# Editing a nanobody against a rhodanese-like domain

A phenylalanine set among acidic residues on a helix marked the site on this target, a rhodanese-like domain-containing protein from a Sphingobacteriaceae bacterium.

Target sequence: MKNRNGMLMLTVAFSLILLSNCQSQTNNKQEVEPQKNEIMKNKEIIVDVRSPEEWEFDGHADCSVNYPLDEIQDKVEDLKKYDHIVLVCRSGNRAGVAKRILEQAGLKNVENKGPWQNAVCPN

Starting nanobody: QVQLVESGGGLVQAGGSLRLSCGASGTIPDDYVRGWYRQASGKQRELVASINGDGRTIYADSVKGRFTISRDNAKNTVYLQMNSLKPEDTAVYYCKASDIKIPDGEEYWGQGTQVTVSS

Predicted starting complex, target first:
Amino acid sequence: MKNRNGMLMLTVAFSLILLSNCQSQTNNKQEVEPQKNEIMKNKEIIVDVRSPEEWEFDGHADCSVNYPLDEIQDKVEDLKKYDHIVLVCRSGNRAGVAKRILEQAGLKNVENKGPWQNAVCPN
Amino acid sequence: QVQLVESGGGLVQAGGSLRLSCGASGTIPDDYVRGWYRQASGKQRELVASINGDGRTIYADSVKGRFTISRDNAKNTVYLQMNSLKPEDTAVYYCKASDIKIPDGEEYWGQGTQVTVSS
């Protein structure tokens, strides 16, 4: 009964992730910044799951994107690119449903912030 | 008990035009948002065009410049003029009327009309 393989598996998994990132970072886009992974992996998206009519006609947070609840399943691959997903709607009910859908699809770090007015946009 | 009924769907060749109409069997307030959605086989339903009580419109990017939504409040009818049709416009088209100003506002849907664009 020995878990020395657990530490080895952790280092192998970490090495494989770093190698994948290094391969993708051999493109032209990294010549300036050595501190890349923490900055590039802090991507946040604010997703408003209300209807397009609510989003356009009732107003929305400027930094939000509108992925209506009925379409959210089709957006799973796009959302995998982000480290933190903030969901808003009118009251939080639709955002709660969307959170369950995204978590069942394997997404992590999905937050239900309730009403869309609770979204905080960066300056 | 309001029911929305679409008409004007059918088969059309690519590059052609169709005009969809959405009538109602009851009163829909003039300040309700009226819209057209579509659902292609195997896909989720998506917004095509919408118009509010003030006459402001929104369009999906894929239809801008080709489709025009309009409403005639005296006839309680909404129209979708579809020009320069493409095969990817093939779908069931649904009309919608909704009160978006209040929580749990009324929302009505039609039964849909098939639009098929052949190449």
């Amino acid at each position: 009964m020995k878990n020395r393989n657990g530490m080895l598996m952790l280092t192998v998994a970490f090495s494989l992730i770093l190698l994948s990132n290094c391969q993708s970072q051999t493109n032209n886009k990294q010549e300036v910044e050595p501190q890349k992974n923490e900055i590039m992996k802090n991507k946040e998206i604010i997703v408003d799951v209300r209807s397009p009519e609510e989003w356009e006609f009732d107003g929305h947070a400027d930094c939000s994107v509108n992925y209506p609840l009925d379409e959210i399943q089709d957006k799973v691959e796009d959302l995998k690119k982000y480290d933190h997903i903030v969901l808003v709607c009118r009251s939080g009910n639709r955002a709660g449903v969307a959170k369950r859908i995204l978590e069942q699809a394997g997404l992590k770090n999905v937050e239900n912030k309730g009403p869309w007015q609770n979204a905080v946009c960066p300056n | 008990q309001v029911q929305l009924v679409e008409s004007g769907g059918g088969l059309v060749q690519a590059g052609g035009s169709l005009r969809l109409s959405c009538g109602a069997s009851g009163t829909i307030p003039d300040d309700y948002v009226r819209g057209w959605y579509r659902q292609a086989s195997g896909k989720q339903r998506e917004l095509v065009a919408s118009i509010n009580g003030d006459g402001r419109t929104i369009y999906a990017d894929s239809v801008k410049g080709r489709f025009t939504i309009s409403r005639d409040n005296a006839k309680n009818t909404v129209y979708l003029q579809m020009n320069s049709l493409k095969p990817e416009d093939t779908a069931v088209y649904y009309c919608k009327a909704s009160d978006i100003k209040i929580p749990d506002g009324e929302e009505y849907w039609g039964q849909g009309t098939q639009v098929t664009v052949s190449s």

Nothing was measured in a laboratory: structures and outcomes alike were computed. Numbering runs sequentially along each chain, without an antibody scheme.

The nanobody met target Phe57, Glu53 and their neighbours through its framework and its three binding loops, CDR1 to CDR3, with CDR3 also reaching target Arg90. Each mutant was made from, and compared with, the best design so far, called the working design.

## Serine 50 to aspartate and isoleucine 102 to valine

In CDR2, Ser50 hydrogen-bonded to target Glu53 and lay against Phe57, while CDR3's Ile102 grazed target Arg90. The pair was a heavy loser for predicted binding. No reliable complex emerged. Aspartate may have repelled Glu53, although the edits were not separated.

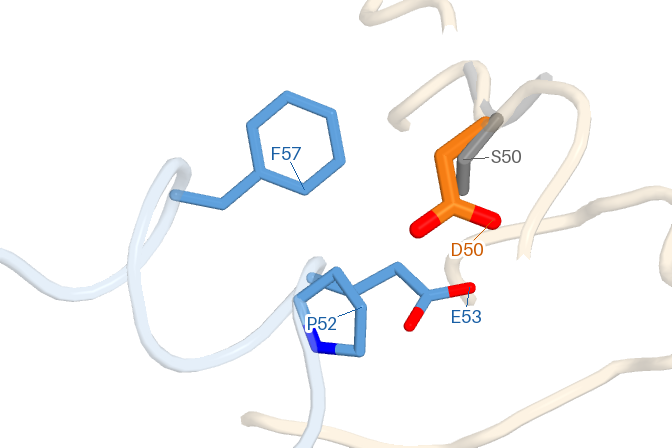
Serine 50 to aspartate is overlaid on the earlier pose, old side chain gray and new orange, with target Pro52, Glu53 and Phe57 blue. Throughout, dashed lines are the polar contacts of just the one model drawn; the description keeps to bonds found in a majority of the models.

## Isoleucine 100 to lysine and proline 103 to valine

In CDR3, Ile100 touched target Glu53, Glu54 and Phe57 and made a backbone hydrogen bond to Arg90, against which binder Pro103 rested. With both edits made, predicted recognition deteriorated sharply. The mutant could not be placed with confidence, perhaps because it both charged a packing position and loosened the loop.

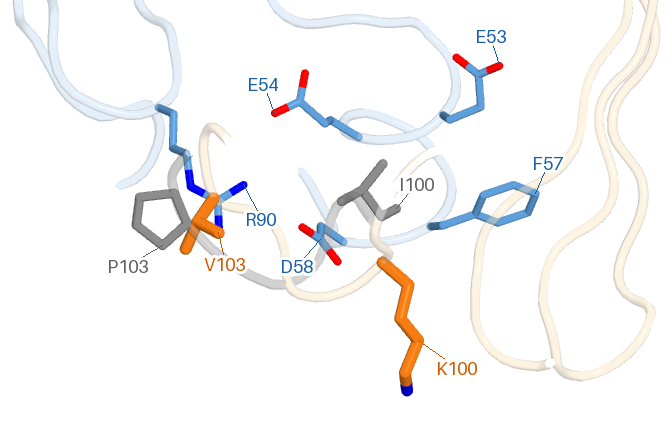
Isoleucine 100 to lysine and proline 103 to valine are overlaid on the earlier pose near target Glu53, Phe57 and Arg90.

## Isoleucine 102 to tryptophan

Binder Ile102 only skimmed target Arg90. Under this edit, the modelled interaction was essentially unaffected. Tryptophan also made little contact, suggesting that its large ring found no useful surface to cover.

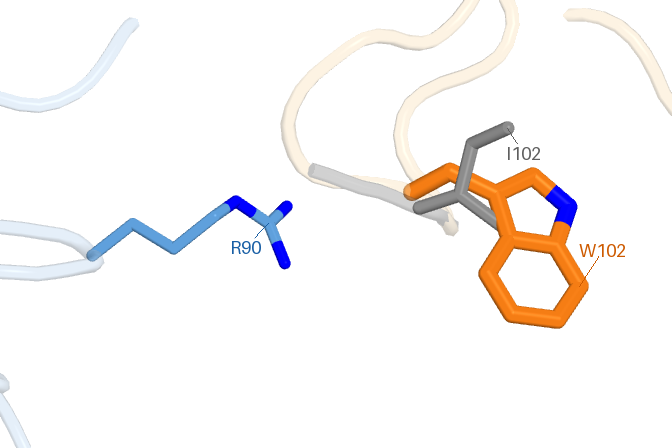
Isoleucine 102 to tryptophan appears beside target Arg90.

## Serine 50 to alanine

Binder Ser50 touched target Phe57 and offered a hydrogen bond to Glu53. The alanine mutant was predicted to bind better and became the working design. Ala50 kept only the Phe57 contact, and binder Ile58 also lost touch with Glu53. A methyl group plausibly suited the aromatic ring better than a hydroxyl, whose hydrogen bond need not repay the cost of shedding water.

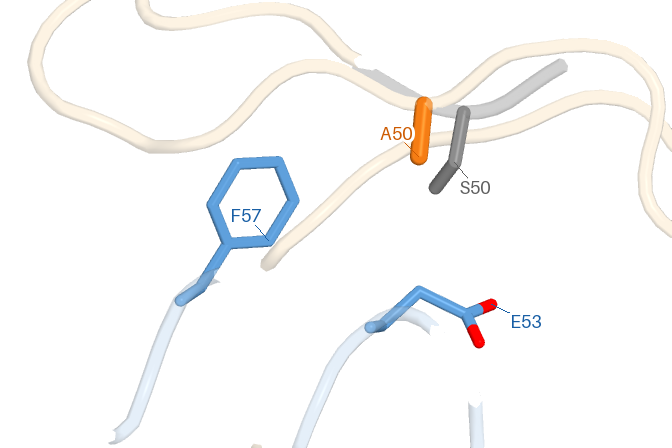
Serine 50 to alanine appears with target Glu53 and Phe57.

## Lysine 101 to glycine

In the working design, CDR3's Lys101 scarcely reached target Arg90. The mutant's computed binding was on par with its parent's. Glycine stayed equally peripheral, so the lysine side chain probably contributed little directly.

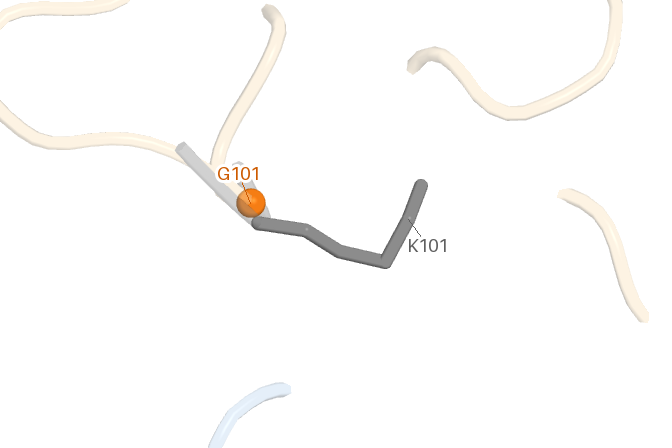
Lysine 101 to glycine is shown with no target residue close enough to draw.

## Lysine 101 to methionine and proline 103 to glycine

Binder Lys101 brushed target Arg90, while Pro103 sat against it. Once these edits were introduced, the nanobody became a far weaker predicted binder. It had no dependable pose. Exchanging rigid proline for flexible glycine may have disordered CDR3, but methionine could also have been responsible.

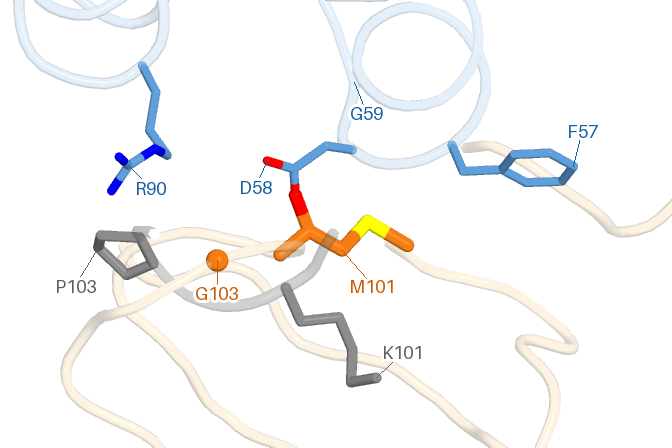
Lysine 101 to methionine and proline 103 to glycine appear with target Phe57, Asp58 and Arg90.

## Threonine 57 to phenylalanine

The binder's Thr57, in CDR2, made glancing contact with the target's Phe57. This edit counted as neutral for predicted binding. The two rings hardly met, so the added aromatic surface apparently went unused.

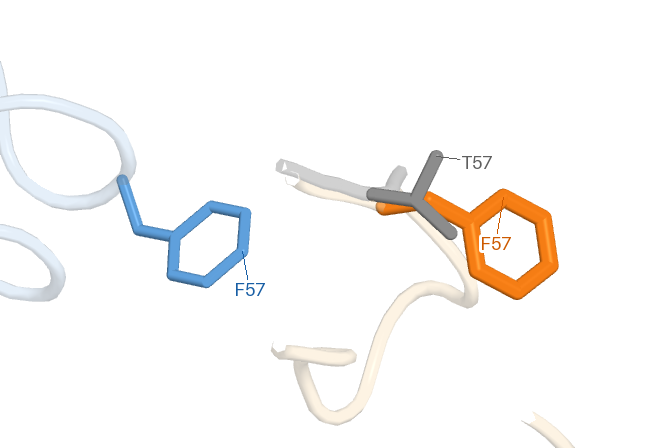
Binder threonine 57 to phenylalanine appears near target Phe57.

## Threonine 57 to tyrosine

Binder Thr57, at the fringe of target Phe57, next received a ring bearing a hydroxyl. With that edit made, predicted recognition continued much as before. Tyrosine likewise only grazed the target, suggesting that this position lay outside the main interface.

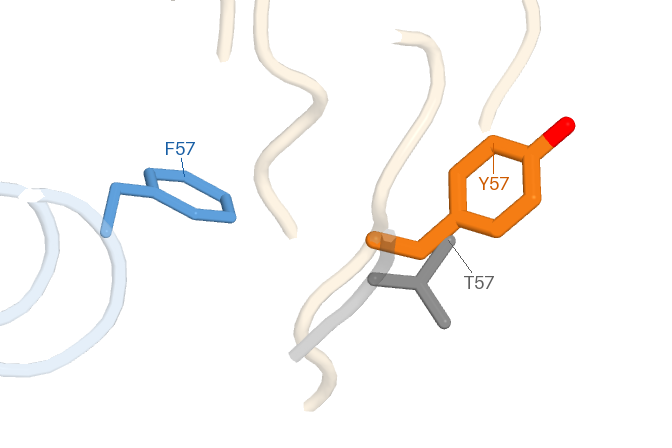
Binder threonine 57 to tyrosine appears near target Phe57.

## Valine 33 to threonine and asparagine 52 to tyrosine

CDR1's Val33 rested on target Glu53 and Phe57, and CDR2's Asn52 on the same ring. In this mutant, the modelled interaction was strongly disfavoured. No trustworthy arrangement remained. Added polarity at 33, added bulk at 52, or both may have spoiled the fit around Phe57.

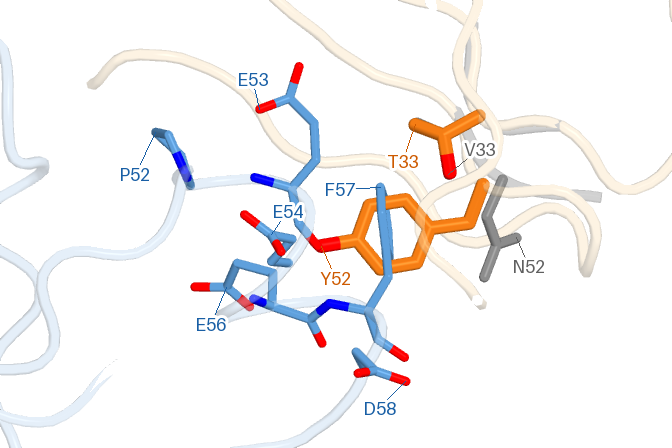
Valine 33 to threonine and asparagine 52 to tyrosine are overlaid on the earlier pose near target Glu53 and Phe57.

## Isoleucine 100 to arginine

Binder Ile100 lay against target Glu53, Glu54 and Phe57, with a backbone hydrogen bond to Arg90. The arginine mutant was expected to bind far worse. Its placement became uncertain. Despite the nearby acids, this position seemed to need compact hydrophobic packing more than a long, positive side chain.

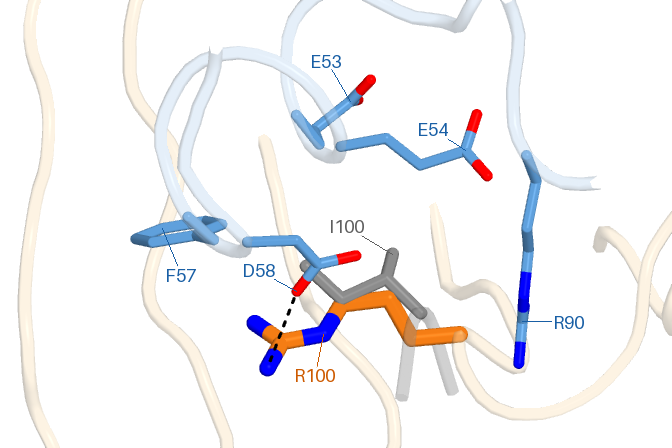
Isoleucine 100 to arginine appears with target Glu53, Glu54, Phe57 and Arg90.

## Isoleucine 58 to valine and isoleucine 102 to valine

CDR2's Ile58 contacted target Glu56 and Phe57, while binder Ile102 skimmed Arg90. This mutant was computed to bind more tightly than the working design, and both edits were carried forward.

Val58 kept both contacts, and Val102 gained a backbone hydrogen bond to Arg90. Elsewhere, framework Gln44 gained a hydrogen bond to target Asp74, and binder Ile100 left Phe57. The shorter side chains may have let the nanobody settle differently, though neither could be credited alone. Valine's acceptance at 102 also cast suspicion on aspartate in the first mutant.

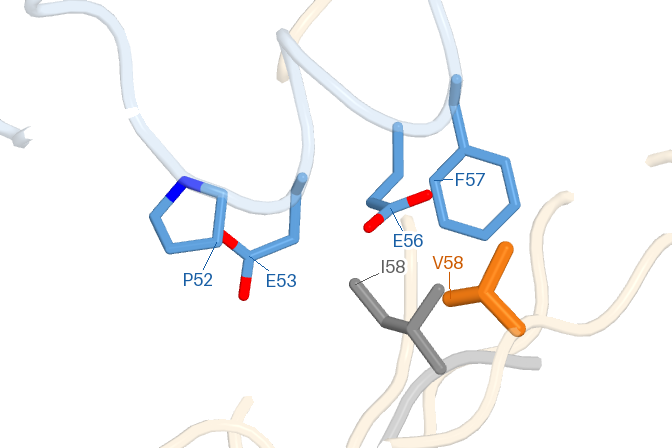
Isoleucine 58 to valine appears with target Pro52, Glu53, Glu56 and Phe57.

## Valine 58 to proline

Binder Val58 leaned on target Glu56 and Phe57. Once proline was introduced, predicted binding became neither tighter nor weaker, and valine stayed. Proline preserved both contacts, while binder Ile100 regained Phe57. Either small, nonpolar residue apparently sufficed.

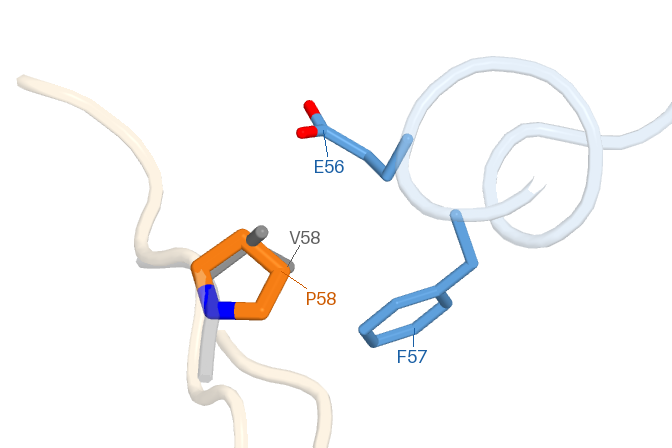
Valine 58 to proline appears beside target Glu56 and Phe57.

## Proline 103 to aspartate

Binder Pro103 rested against target Arg90. The edit was a winner for predicted binding and entered the working design. Aspartate retained that packing, formed salt bridges with target Arg90 and Arg94, and hydrogen-bonded to Ser91. Its carboxylate probably complemented this basic corner of a largely acidic site, where proline had offered no charge.

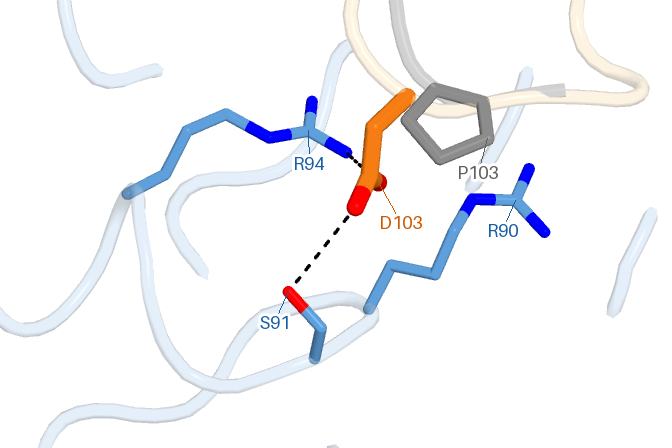
Proline 103 to aspartate appears with target Arg90, Ser91 and Arg94.

## Arginine 56 to glutamine and isoleucine 100 to phenylalanine

CDR2's Arg56 lay against target Phe57, while binder Ile100 touched Glu53 and Glu54 and held its backbone bond to Arg90. With both edits made, predicted recognition deteriorated greatly. Phe100 kept those contacts and added Phe57, but Gln56 scarcely reached that ring. Loss of an arginine-aromatic interaction or crowding at 100 could have outweighed the added contact.

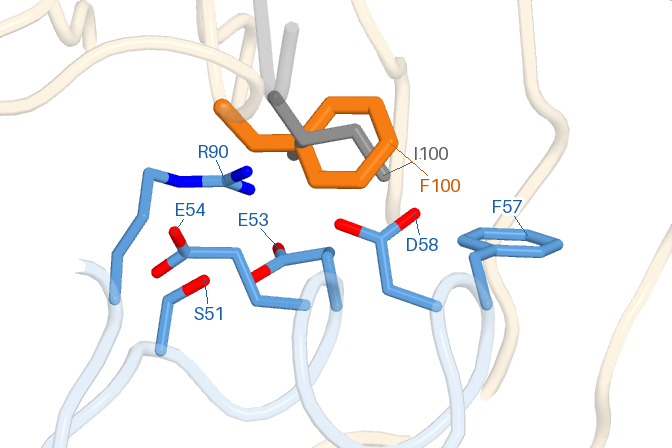
Isoleucine 100 to phenylalanine appears with target Glu53, Glu54, Phe57 and Arg90.

## Asparagine 52 to glutamine and valine 58 to aspartate

Binder Asn52 and Val58 both bordered target Phe57, and Val58 also met Glu56. Under these edits, the computed interaction was heavily disfavoured. No convincing complex formed. Aspartate may have repelled Glu56, or the longer glutamine may have crowded Phe57.

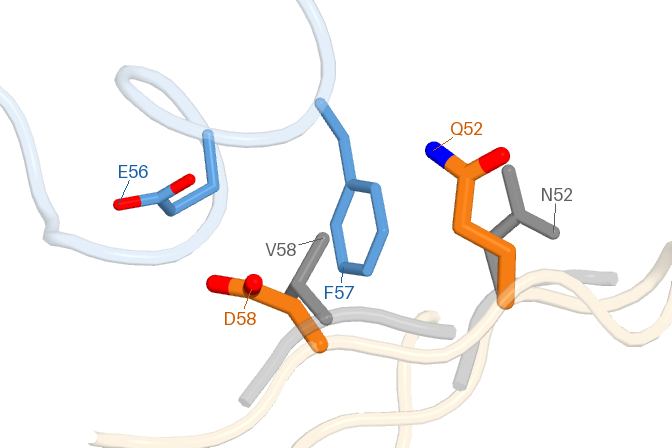
Asparagine 52 to glutamine and valine 58 to aspartate appear with target Glu56 and Phe57.

## Lysine 101 to isoleucine

Binder Lys101 had only marginal contact with target Arg90. The mutant was predicted to bind worse. Isoleucine gained a backbone hydrogen bond to Arg90, so the contacts did not explain the decline.

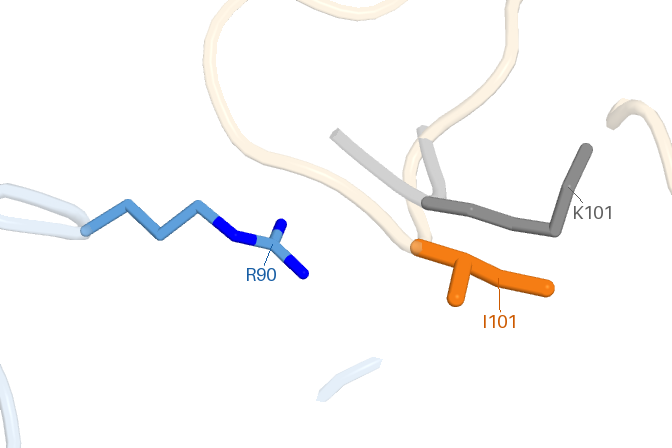
Lysine 101 to isoleucine appears beside target Arg90.

## Serine 98 to glycine and aspartate 103 to serine

In CDR3, Ser98 grazed target Glu53, and Asp103 engaged target Arg90, Ser91 and Arg94. Modelled binding was looser than in the working design. Gly98 made no lasting contact and Ser103 merely brushed its partners, although binder Ile100 regained Phe57. The lost salt bridges were a likely cause, with glycine possibly contributing.

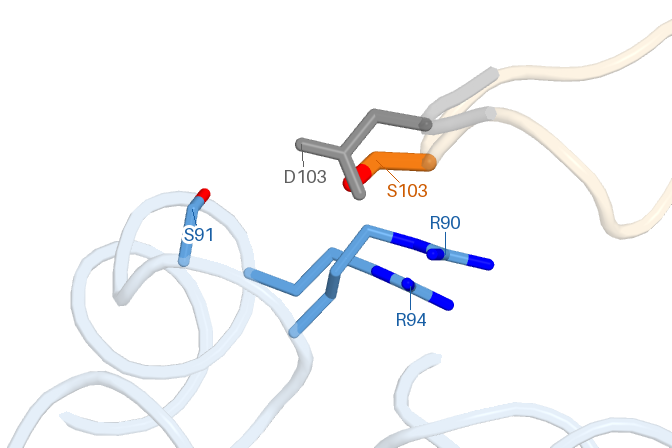
Aspartate 103 to serine appears with target Arg90, Ser91 and Arg94.

## Alanine 50 to serine

Binder Ala50 sat against target Phe57. Once serine was restored, the nanobody became a weaker predicted binder. Serine touched the ring without recovering its hydrogen bond to target Glu53, again suggesting that a hydroxyl cost more here than it returned.

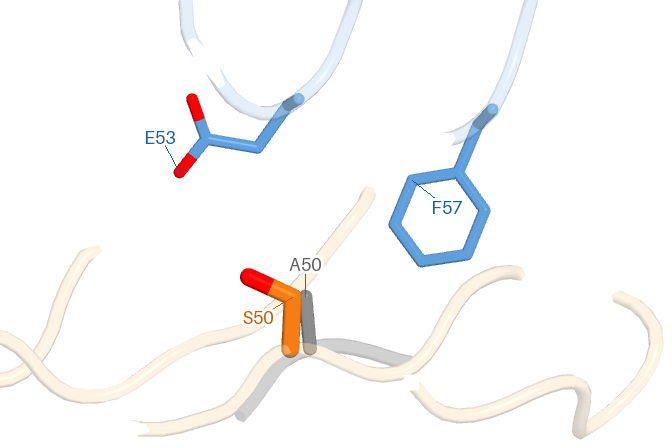
Alanine 50 to serine appears with target Glu53 and Phe57.

## The final design and the target's preferences

The best design combined serine 50 to alanine, isoleucine 58 to valine, isoleucine 102 to valine and proline 103 to aspartate. It was predicted to bind far better than the starting nanobody, through a confidently modelled interface.

Final sequence: QVQLVESGGGLVQAGGSLRLSCGASGTIPDDYVRGWYRQASGKQRELVAAINGDGRTVYADSVKGRFTISRDNAKNTVYLQMNSLKPEDTAVYYCKASDIKVDDGEEYWGQGTQVTVSS

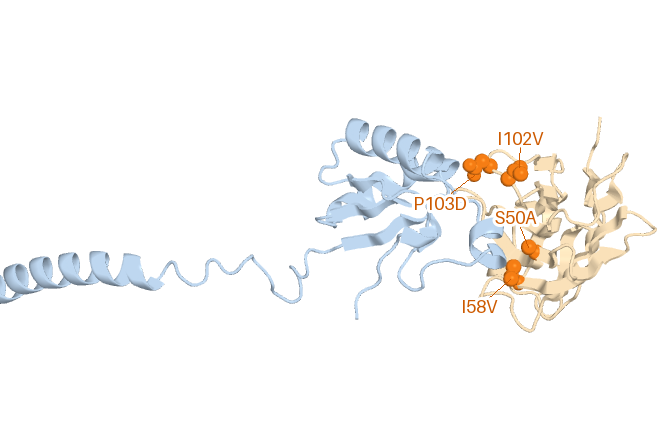
The final complex shows the target pale blue, the binder pale orange and the changed side chains as orange spheres.

The predictions favoured surrounding target Phe57 with binder Val33, Ala50, Asn52, Arg56 and Val58, with small, nonpolar side chains at 50 and 58. They also favoured isoleucine at binder position 100, against target Glu53 and Glu54, and aspartate at 103, facing target Arg90, Ser91 and Arg94.

Several supporting contacts were never tested by editing. Binder Tyr37 and Lys96 gave target Glu53 a hydrogen bond and a salt bridge, framework Leu47 covered target Pro52, and framework Gln44 hydrogen-bonded to target Asp74 and Lys75.

Aromatic rings at binder positions 57 and 102 brought no predicted gain. The predictions argued against serine at 50, arginine at 100 and isoleucine at 101. Less certainly, because the evidence came from paired edits, they discouraged acids at 50 or 58, larger residues at 52 and replacing Arg56. Negative charge was favoured where it faced the target's arginines, and compact packing where the binder met its phenylalanine.